# Reading an antibody interface with YaaA, side chain by side chain

The starting design is an antibody Fv that sits against helices and neighbouring loops of the bacterial S4 domain-containing protein YaaA.

Target sequence: MTKINTDYITLGQLLKIENIVGSGGEVKLIINSLDILVNGVKENRRGRKLYPNDLIEINGQKFTIEK

Starting design: VH: QVQLVQSGAEVKKPGSSVKVSCKASGYTFTNYVISWVRQAPGQGLEYLGIILPYSGLTNYNEKFKGRVTITADKSTSTAYMELSSLRSEDTAVYYCARGSRFWSTDGDVNYVWGQGTMVTVSS VL: DVVMTQSPLSLPVTLGQPASISCRSSQSLLDDDGENYLYWFQQRPGQSPRRLIYEASNRDSGVPDRFSGSGSGTDFTLKISRVEAEDVGVYYCMQNLQYPYTFGQGTKLEIK

Computed backbone of the complex, before any changes:
């Protein structure tokens, strides 16, 4: 469960917050090596907006967004 | 301690190829990208490409028109950069550097550089 | 390619004085995640480059606090509050927002 204090975060921000990647710049290369579902739908855009109650699955690990 | 140790200096003729190794130690090799950068004598830094050893995914600077190939051997924790069709303009020090972490619990992201490999291309 | 332009290219400084290096990019380095993908490197004579600053303003571990980075978008600055003899070398900015990653031309800092 990822807590945010904004209306949304991007997928790229989630990857950094959850320590899946260390540098935002290299996310573009790395994101294509991840199996990412947002609410059950494949996603690979680092700018994808994620809102409270969205379910994100990254390589089988589940994440939810909470404000 | 984190280290990147590169292969030794090379003298090459135009038209040949060179393959530089970069052996990593002190960390989990597959958790970080490896970048390759070169520096011609008295000149600035120039990006060649990057590899994610976990997947083998690469990105190359198109300036080299497919002359550069970057690979990784997980079993030996070693990255390689091969530059083909060498020209005198390719004379430079070649560096590998550890970049961003991938799927790791490690804390800080530090750019750690190898010691450099001098490649001299002369007729 | 994103063009990175540094100024000055040569920077003679008196020991103990401040130094300031500018880096400008041809495109914004501020991405959707709110971060500026701008980095500063130091290369001392005869050594490999060493990262000083990541994401515009964050000092790497072990970098003295006399080094600071600032800026956003297309205009960035590296400052050294009090130059020491060990600071001699060439300083590079780099962007890694877009492939290929690109460096500025370098700024040679020397003690006058």
């Amino acid at each position: 469960m990822t807590k945010i204090n904004t209306d949304y975060i991007t997928l790229g921000q989630l990857l950094k917050i959850e320590n899946i990647v260390g540098s935002g710049g290299e996310v573009k290369l790395i994101i294509n090596s991840l199996d990412i579902l947002v609410n059950g739908v494949k996603e690979n855009r680092r700018g994808r907006k994620l809102y409270p109650n969205d379910l994100i699955e990254i390589n089988g690990q589940k994440f939810t967004i909470e404000k | 301690q984190v280290q990147l140790v590169q292969s030794g200096a090379e003298v090459k003729k135009p038209g040949s190829s060179v393959k530089v190794s970069c052996k990593a130690s002190g960390y989990t090799f597959t958790n970080y990208v490896i970048s390759w950068v070169r520096q011609a004598p008295g000149q600035g830094l120039e990006y060649l490409g990057i590899i994610l050893p976990y997947s083998g995914l690469t990105n190359y600077n198109e300036k080299f028109k497919g002359r550069v190939t970057i690979t990784a051997d997980k079993s030996t924790s070693t990255a390689y950069m091969e530059l083909s069709s060498l020209r005198s303009e390719d004379t430079a020090v070649y560096y590998c550097a550890r970049g961003s972490r991938f799927w790791s619990t490690d804390g800080d992201v530090n750019y750690v550089w190898g010691q450099g490999t001098m490649v001299t291309v002369s007729s | 390619d994103v063009v990175m332009t540094q100024s000055p290219l040569s920077l003679p400084v008196t020991l103990g004085q401040p130094a300031s290096i500018s880096c400008r990019s041809s495109q914004s380095l501020l991405d959707d995640d709110g971060e500026n993908y701008l980095y500063w490197f130091q290369q001392r004579p005869g050594q490999s480059p060493r990262r000083l600053i990541y994401e515009a303003s964050n000092r790497d571990s072990g970098v003295p606090d006399r080094f600071s980075g600032s800026g956003s978008g297309t205009d960035f600055t590296l400052k050294i509050s009090r130059v020491e003899a060990e600071d001699v070398g060439v300083y590079y900015c780099m962007q890694n927002l877009q492939y290929p990653y690109t460096f500025g031309q370098g700024t040679k800092l020397e003690i006058k």

Numbering runs sequentially along each chain. Binder residues carry a VH or VL label, and the rest belong to the target. All structures and outcomes here are computed rather than measured, with each change judged by how a structure prediction model rates the interface.

VH covers the target's hydrophobic Leu29, Ile30 and Leu34, and its CDR-H3 loop follows the target loop from Asn19 to Ser23. VL lies over Gly24 and Gly25 and brings acidic side chains to Lys16 and Arg46.

## The CDR-L2 and CDR-H2 contacts

What does VL Glu55→Gln do? The glutamate forms a salt bridge with the target's Lys16 and a hydrogen bond to the backbone of Gly24.

Result: Predicted affinity is about the same, and the starting design stays. Glutamine gives up both interactions and only grazes the target. Hydrogen bonds shift elsewhere, including a new one from VH Asp108 to Ser23, which may offset the loss.

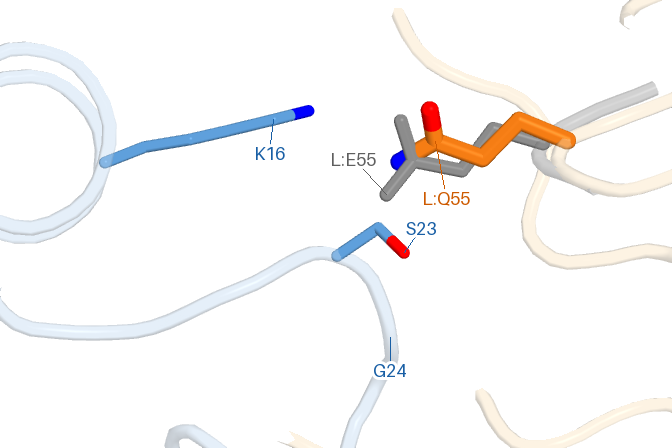
VL Glu55→Gln, with the old side chain in gray, the new one in orange and the target's Lys16, Ser23 and Gly24 in blue. Dashes in these pictures mark polar contacts in a single prediction; the description keeps to bonds found in a majority of the models.

How does VH Leu52→Arg fare? This CDR-H2 leucine rests against Ile30 on a target helix.

Result: The mutant is a poorer predicted binder, so leucine stays. The model cannot place it reliably, but a likely problem is that a long, charged side chain makes an awkward partner for isoleucine.

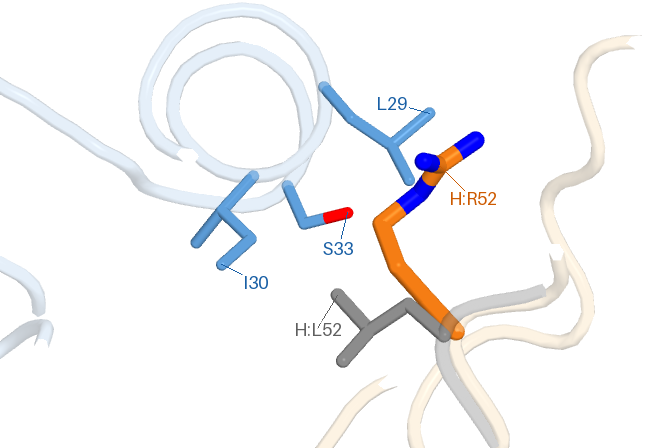
VH Leu52→Arg, laid onto the earlier pose beside the target's Leu29, Ile30 and Ser33.

## Where CDR-H3 and CDR-L1 meet the target

What happens with VH Arg101→Pro? The arginine lies against the target's Asn19 and hydrogen-bonds to it, while its backbone pairs with that of Gly22.

Result: Computed binding goes down, and the change is dropped. No dependable pose emerges. Proline cannot reproduce arginine's side-chain hydrogen bond, and its ring restricts the backbone and removes the amide hydrogen, so the pairing with Gly22 may suffer too.

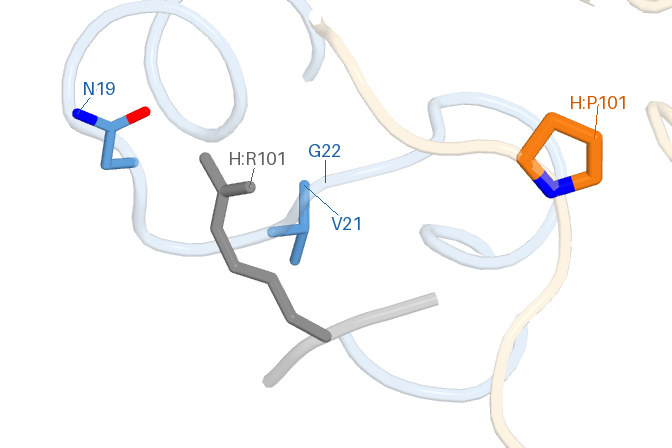
VH Arg101→Pro, overlaid on the earlier pose with the target's Asn19, Val21 and Gly22.

What about VL Asp32→Gln together with VL Tyr37→Ala? The aspartate only brushes the target's Thr10 and Gly47. The tyrosine covers Gly24 and Gly25 and hydrogen-bonds to Arg46.

Result: The predicted effect is negative, and neither change is kept. The mutant's placement is uncertain. Glycines leave the backbone exposed for a flat ring to lie on, so losing the tyrosine is a plausible cause, though this pair cannot separate the two changes.

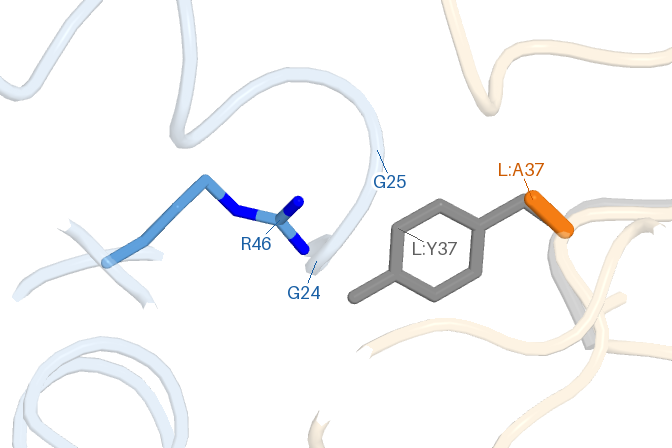
VL Tyr37→Ala, laid onto the earlier pose near the target's Gly24, Gly25 and Arg46.

How does the interface respond to VH Arg101→Glu? This reverses the charge of the residue that holds the target's Asn19 and Gly22.

Result: Predicted affinity is lower, and arginine remains. There is no trustworthy pose to inspect. Glutamate can make ordinary backbone hydrogen bonds, so this and the proline mutant together suggest that arginine's side chain matters, perhaps for its reach or its positive charge near the target's Glu26.

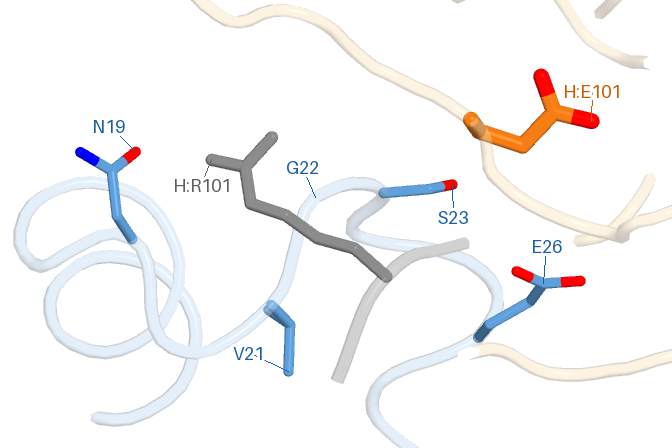
VH Arg101→Glu, superimposed on the earlier pose with the target's Asn19, Val21, Gly22, Ser23 and Glu26.

What comes of pairing VH Ser100→Phe with VH Phe102→Arg? The serine hydrogen-bonds to the backbone of the target's Ser23, and it sits against Glu26, bonding to it through its own backbone. The phenylalanine rests on Ile30, Ser33 and Leu34.

Result: The pair is predicted to weaken binding and is set aside. The model settles on no clear arrangement. A bulky ring could crowd the serine's site, a charge could be unwelcome on the hydrophobic patch, or both.

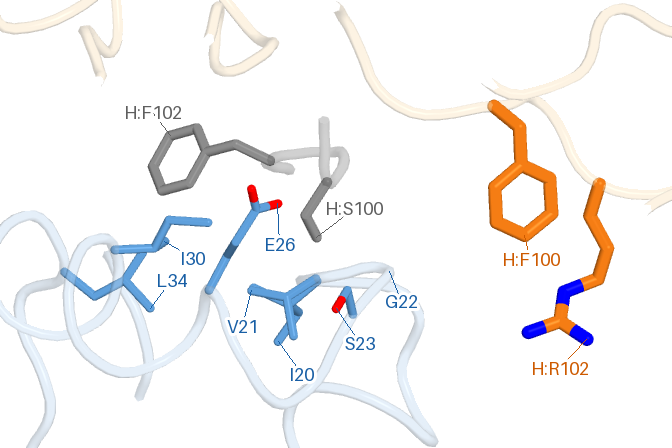
VH Ser100→Phe and VH Phe102→Arg, laid onto the earlier pose among the target's Ile20, Val21, Gly22, Ser23, Glu26, Ile30 and Leu34.

What does VH Phe102→Asn do by itself? A small amide replaces the ring that covers the target's Ile30, Ser33 and Leu34.

Result: This mutant is a poorer predicted binder and is not carried forward. Its contacts cannot be read with confidence, but asparagine is probably too short and polar to shield Ile30 and Leu34 from water.

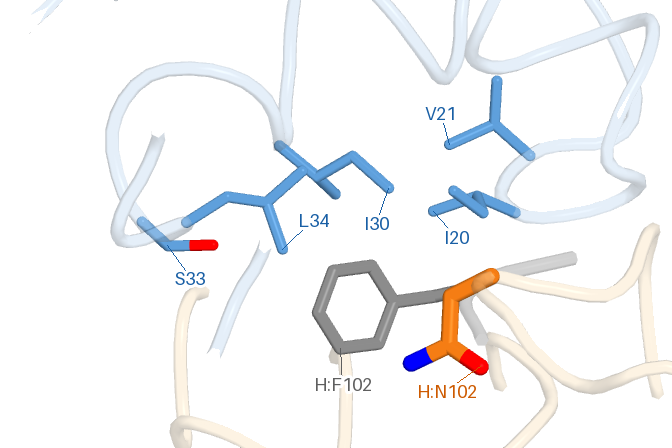
VH Phe102→Asn with the target's Ile20, Val21, Ile30, Ser33 and Leu34.

Where does VL Tyr37→Lys lead? The tyrosine spans the target's Gly24 and Gly25 and reaches Arg46 with a hydrogen bond.

Result: Computed binding falls, so tyrosine is retained. The pose is unresolved, leaving chemistry as the guide: lysine offers no flat face to the glycines and would bring a positive charge toward Arg46.

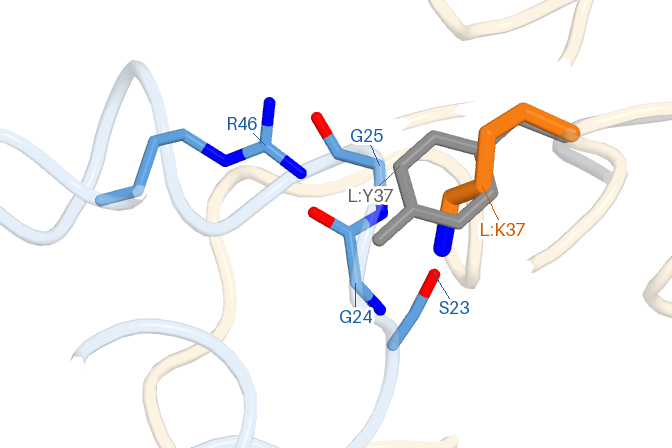
VL Tyr37→Lys, overlaid on the earlier pose beside the target's Ser23, Gly24, Gly25 and Arg46.

And VH Phe102→Gly? This removes the side chain that meets the target's Ile30, Ser33 and Leu34.

Result: Predicted affinity drops, and the starting design is still the best design so far. The model finds no convincing placement. As with asparagine, lost hydrophobic contact is the likely cost, and glycine may also loosen the loop.

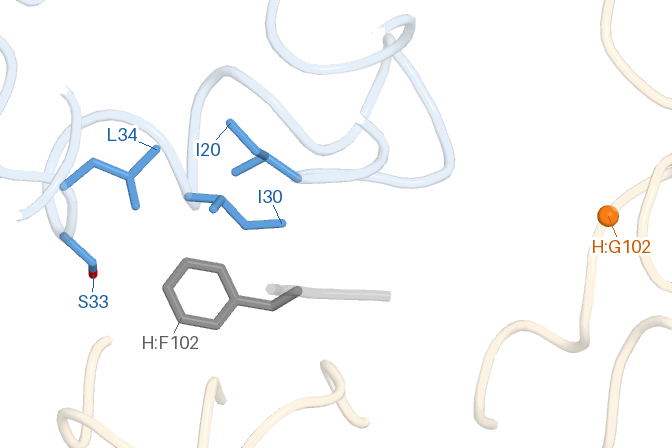
VH Phe102→Gly, laid onto the earlier pose with the target's Ile20, Ile30, Ser33 and Leu34.

## The rim of the interface

What is the effect of VL Tyr99→Leu? This CDR-L3 tyrosine makes only glancing contact with the target's Leu29.

Result: The mutant is a better predicted binder and becomes the best design so far. The leucine has no consistent contact with the target, and both the VL Asp33 salt bridge to Arg46 and the VL Leu97 backbone hydrogen bond to Lys28 disappear. The contacts do not explain the gain.

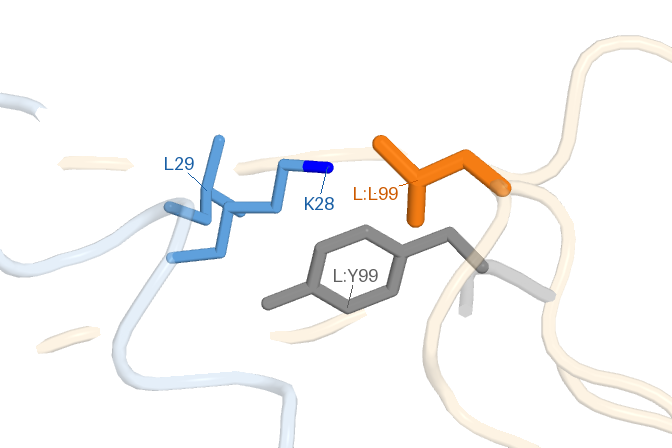
VL Tyr99→Leu near the target's Lys28 and Leu29.

With VL Leu99 in place, what does VH Val109→Asp do? The valine belongs to CDR-H3 but makes no lasting contact with the target.

Result: Computed binding goes up, and this change is carried forward too. The aspartate only skims Gly22 and Ser23. Elsewhere, the backbone of VH Thr105 gains a hydrogen bond to Asn19, VL Asp32 settles against Gly47, and VL Asp33 recovers its salt bridge with Arg46. The benefit may be indirect, through the way the loops sit.

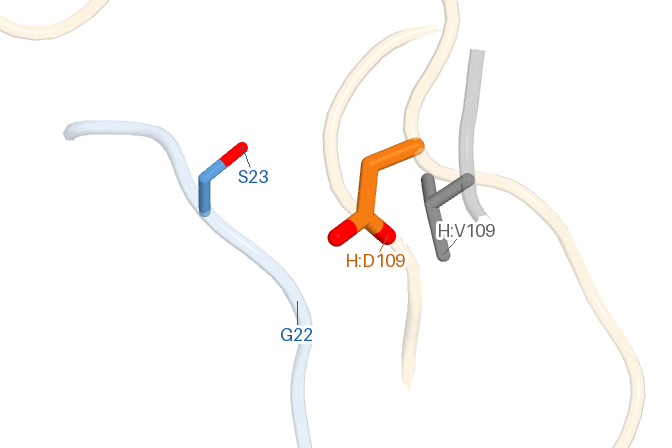
VH Val109→Asp beside the target's Gly22 and Ser23.

## Along the target's helix and the loop before it

How do VH Asn59→Phe and VH Ser100→Leu fare together? The asparagine is just within reach of the target's Leu29, and the serine now hydrogen-bonds to Glu26 and the backbone of Ser23.

Result: Predicted binding is essentially unchanged, and the pair is not adopted. The phenylalanine leans on Leu29, while the leucine fits against Gly22, Ser23, Glu26, Val27 and Ile30. Added packing may balance the lost hydrogen bonds, though the separate effects are unknown.

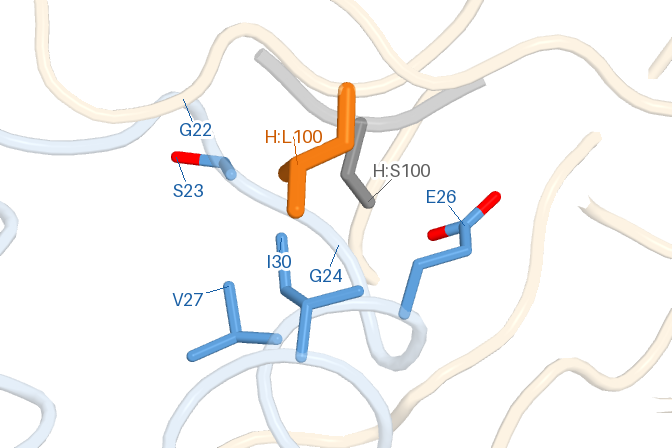
VH Ser100→Leu among the target's Gly22, Ser23, Gly24, Glu26, Val27 and Ile30.

What about VH Ser100→Arg alone? The change again replaces the serine that bonds to the target's Ser23 and Glu26.

Result: Predicted affinity is far lower, and serine stays. Arginine forms no salt bridge with Glu26 and rests only on Gly22, while VH Val33 and VH Ile50 lose their contact with Glu26. Since leucine is tolerated in the paired mutant, lost hydrogen bonds are probably not the whole story. Arginine's length and charge may be hard to accommodate here.

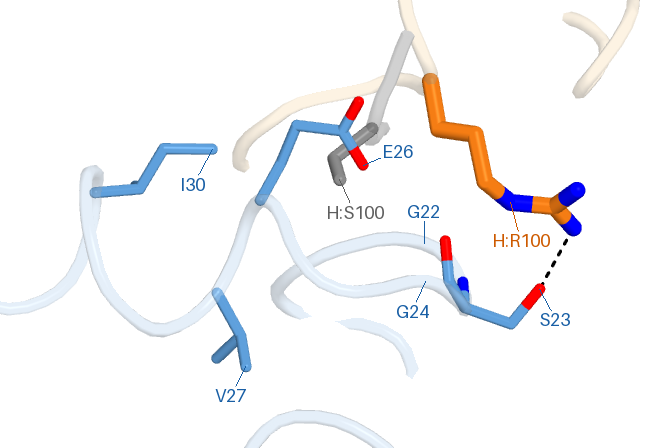
VH Ser100→Arg with the target's Gly22, Ser23, Gly24, Glu26, Val27 and Ile30.

What happens when VL Tyr37→Trp swaps one aromatic side chain for another? In the best design so far, the tyrosine lies against the target's Gly24, Gly25 and Arg46 and hydrogen-bonds to that arginine.

Result: The change is predicted to weaken binding and is left behind. Tryptophan sits over Ser23 and Gly24 without the link to Arg46, and VL Asp32 loses its hold on Gly47. The site appears to favor tyrosine's particular size and hydroxyl group.

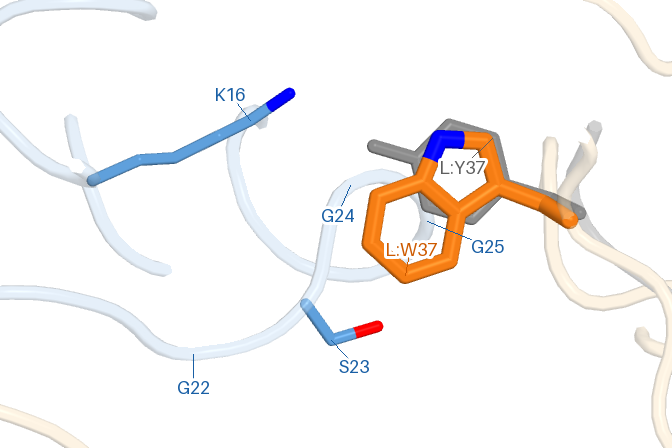
VL Tyr37→Trp, with the old binder laid onto the new pose, near the target's Lys16, Gly22, Ser23, Gly24 and Gly25.

What do VH Phe102→Ile and VH Thr105→Phe do in combination? The outgoing phenylalanine touches the target's Ile30, Ser33 and Leu34, and the threonine's backbone hydrogen-bonds to Asn19.

Result: The predicted effect is positive, and both changes are kept. Isoleucine preserves contact with Ile30 and Leu34, while the new phenylalanine lies against Asn19 in place of the hydrogen bond. VH Ile50 also gains contact with Leu29, and VH Leu57 with Asn32. Broader packing may explain the gain, but neither change can be credited alone.

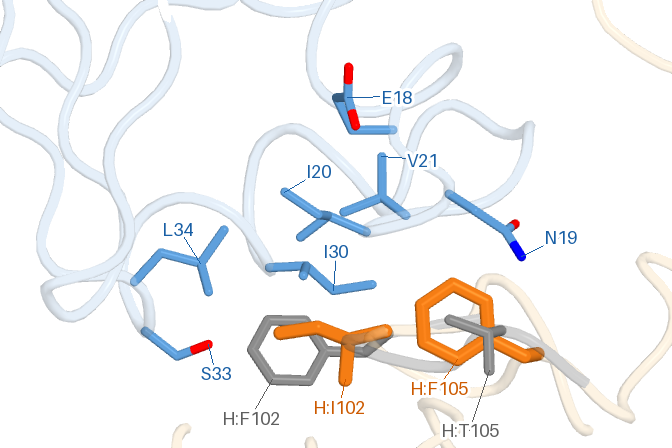
VH Phe102→Ile and VH Thr105→Phe with the target's Glu18, Asn19, Ile20, Val21, Ile30, Ser33 and Leu34.

## The whole interface

The best design overall carries VL Tyr99→Leu, VH Val109→Asp, VH Phe102→Ile and VH Thr105→Phe. It is a far better predicted binder than the start, and its interface is modelled with moderate confidence.

Final design: VH: QVQLVQSGAEVKKPGSSVKVSCKASGYTFTNYVISWVRQAPGQGLEYLGIILPYSGLTNYNEKFKGRVTITADKSTSTAYMELSSLRSEDTAVYYCARGSRIWSFDGDDNYVWGQGTMVTVSS VL: DVVMTQSPLSLPVTLGQPASISCRSSQSLLDDDGENYLYWFQQRPGQSPRRLIYEASNRDSGVPDRFSGSGSGTDFTLKISRVEAEDVGVYYCMQNLQLPYTFGQGTKLEIK

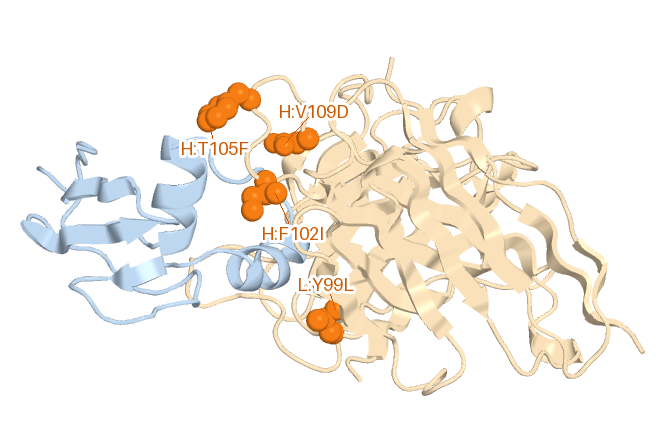
The final complex, with the target in pale blue, the binder in pale orange and the side chains that differ from the start as orange spheres.

What does YaaA want from a binder? The predictions favor hydrophobic cover for its Leu29, Ile30 and Leu34, supplied by VH Leu52, its CDR-H2 neighbours and a substantial nonpolar side chain at VH 102. Along the target loop, they favor arginine at VH 101, which holds Asn19 and Gly22. VH Trp103, never varied here, pairs with the backbone of Ile20 and reaches Leu34, Ile58 and Asn59. Serine suits VH 100 beside Glu26, although leucine is tolerated alongside VH Phe59.

On the VL side, the predictions favor tyrosine at position 37 over the target's glycines, with VL Asp31 and VL Asp33 meeting Arg46. The salt bridge to Lys16 appears dispensable. At the rim, VL Leu99 and VH Asp109 are preferred despite little direct contact, and VH Phe105 is favored in combination with VH Ile102.

The choices to avoid, by the same predictions, are arginine at VH 52 and especially VH 100, proline or glutamate at VH 101, a polar or missing side chain at VH 102, and giving up the tyrosine at VL 37.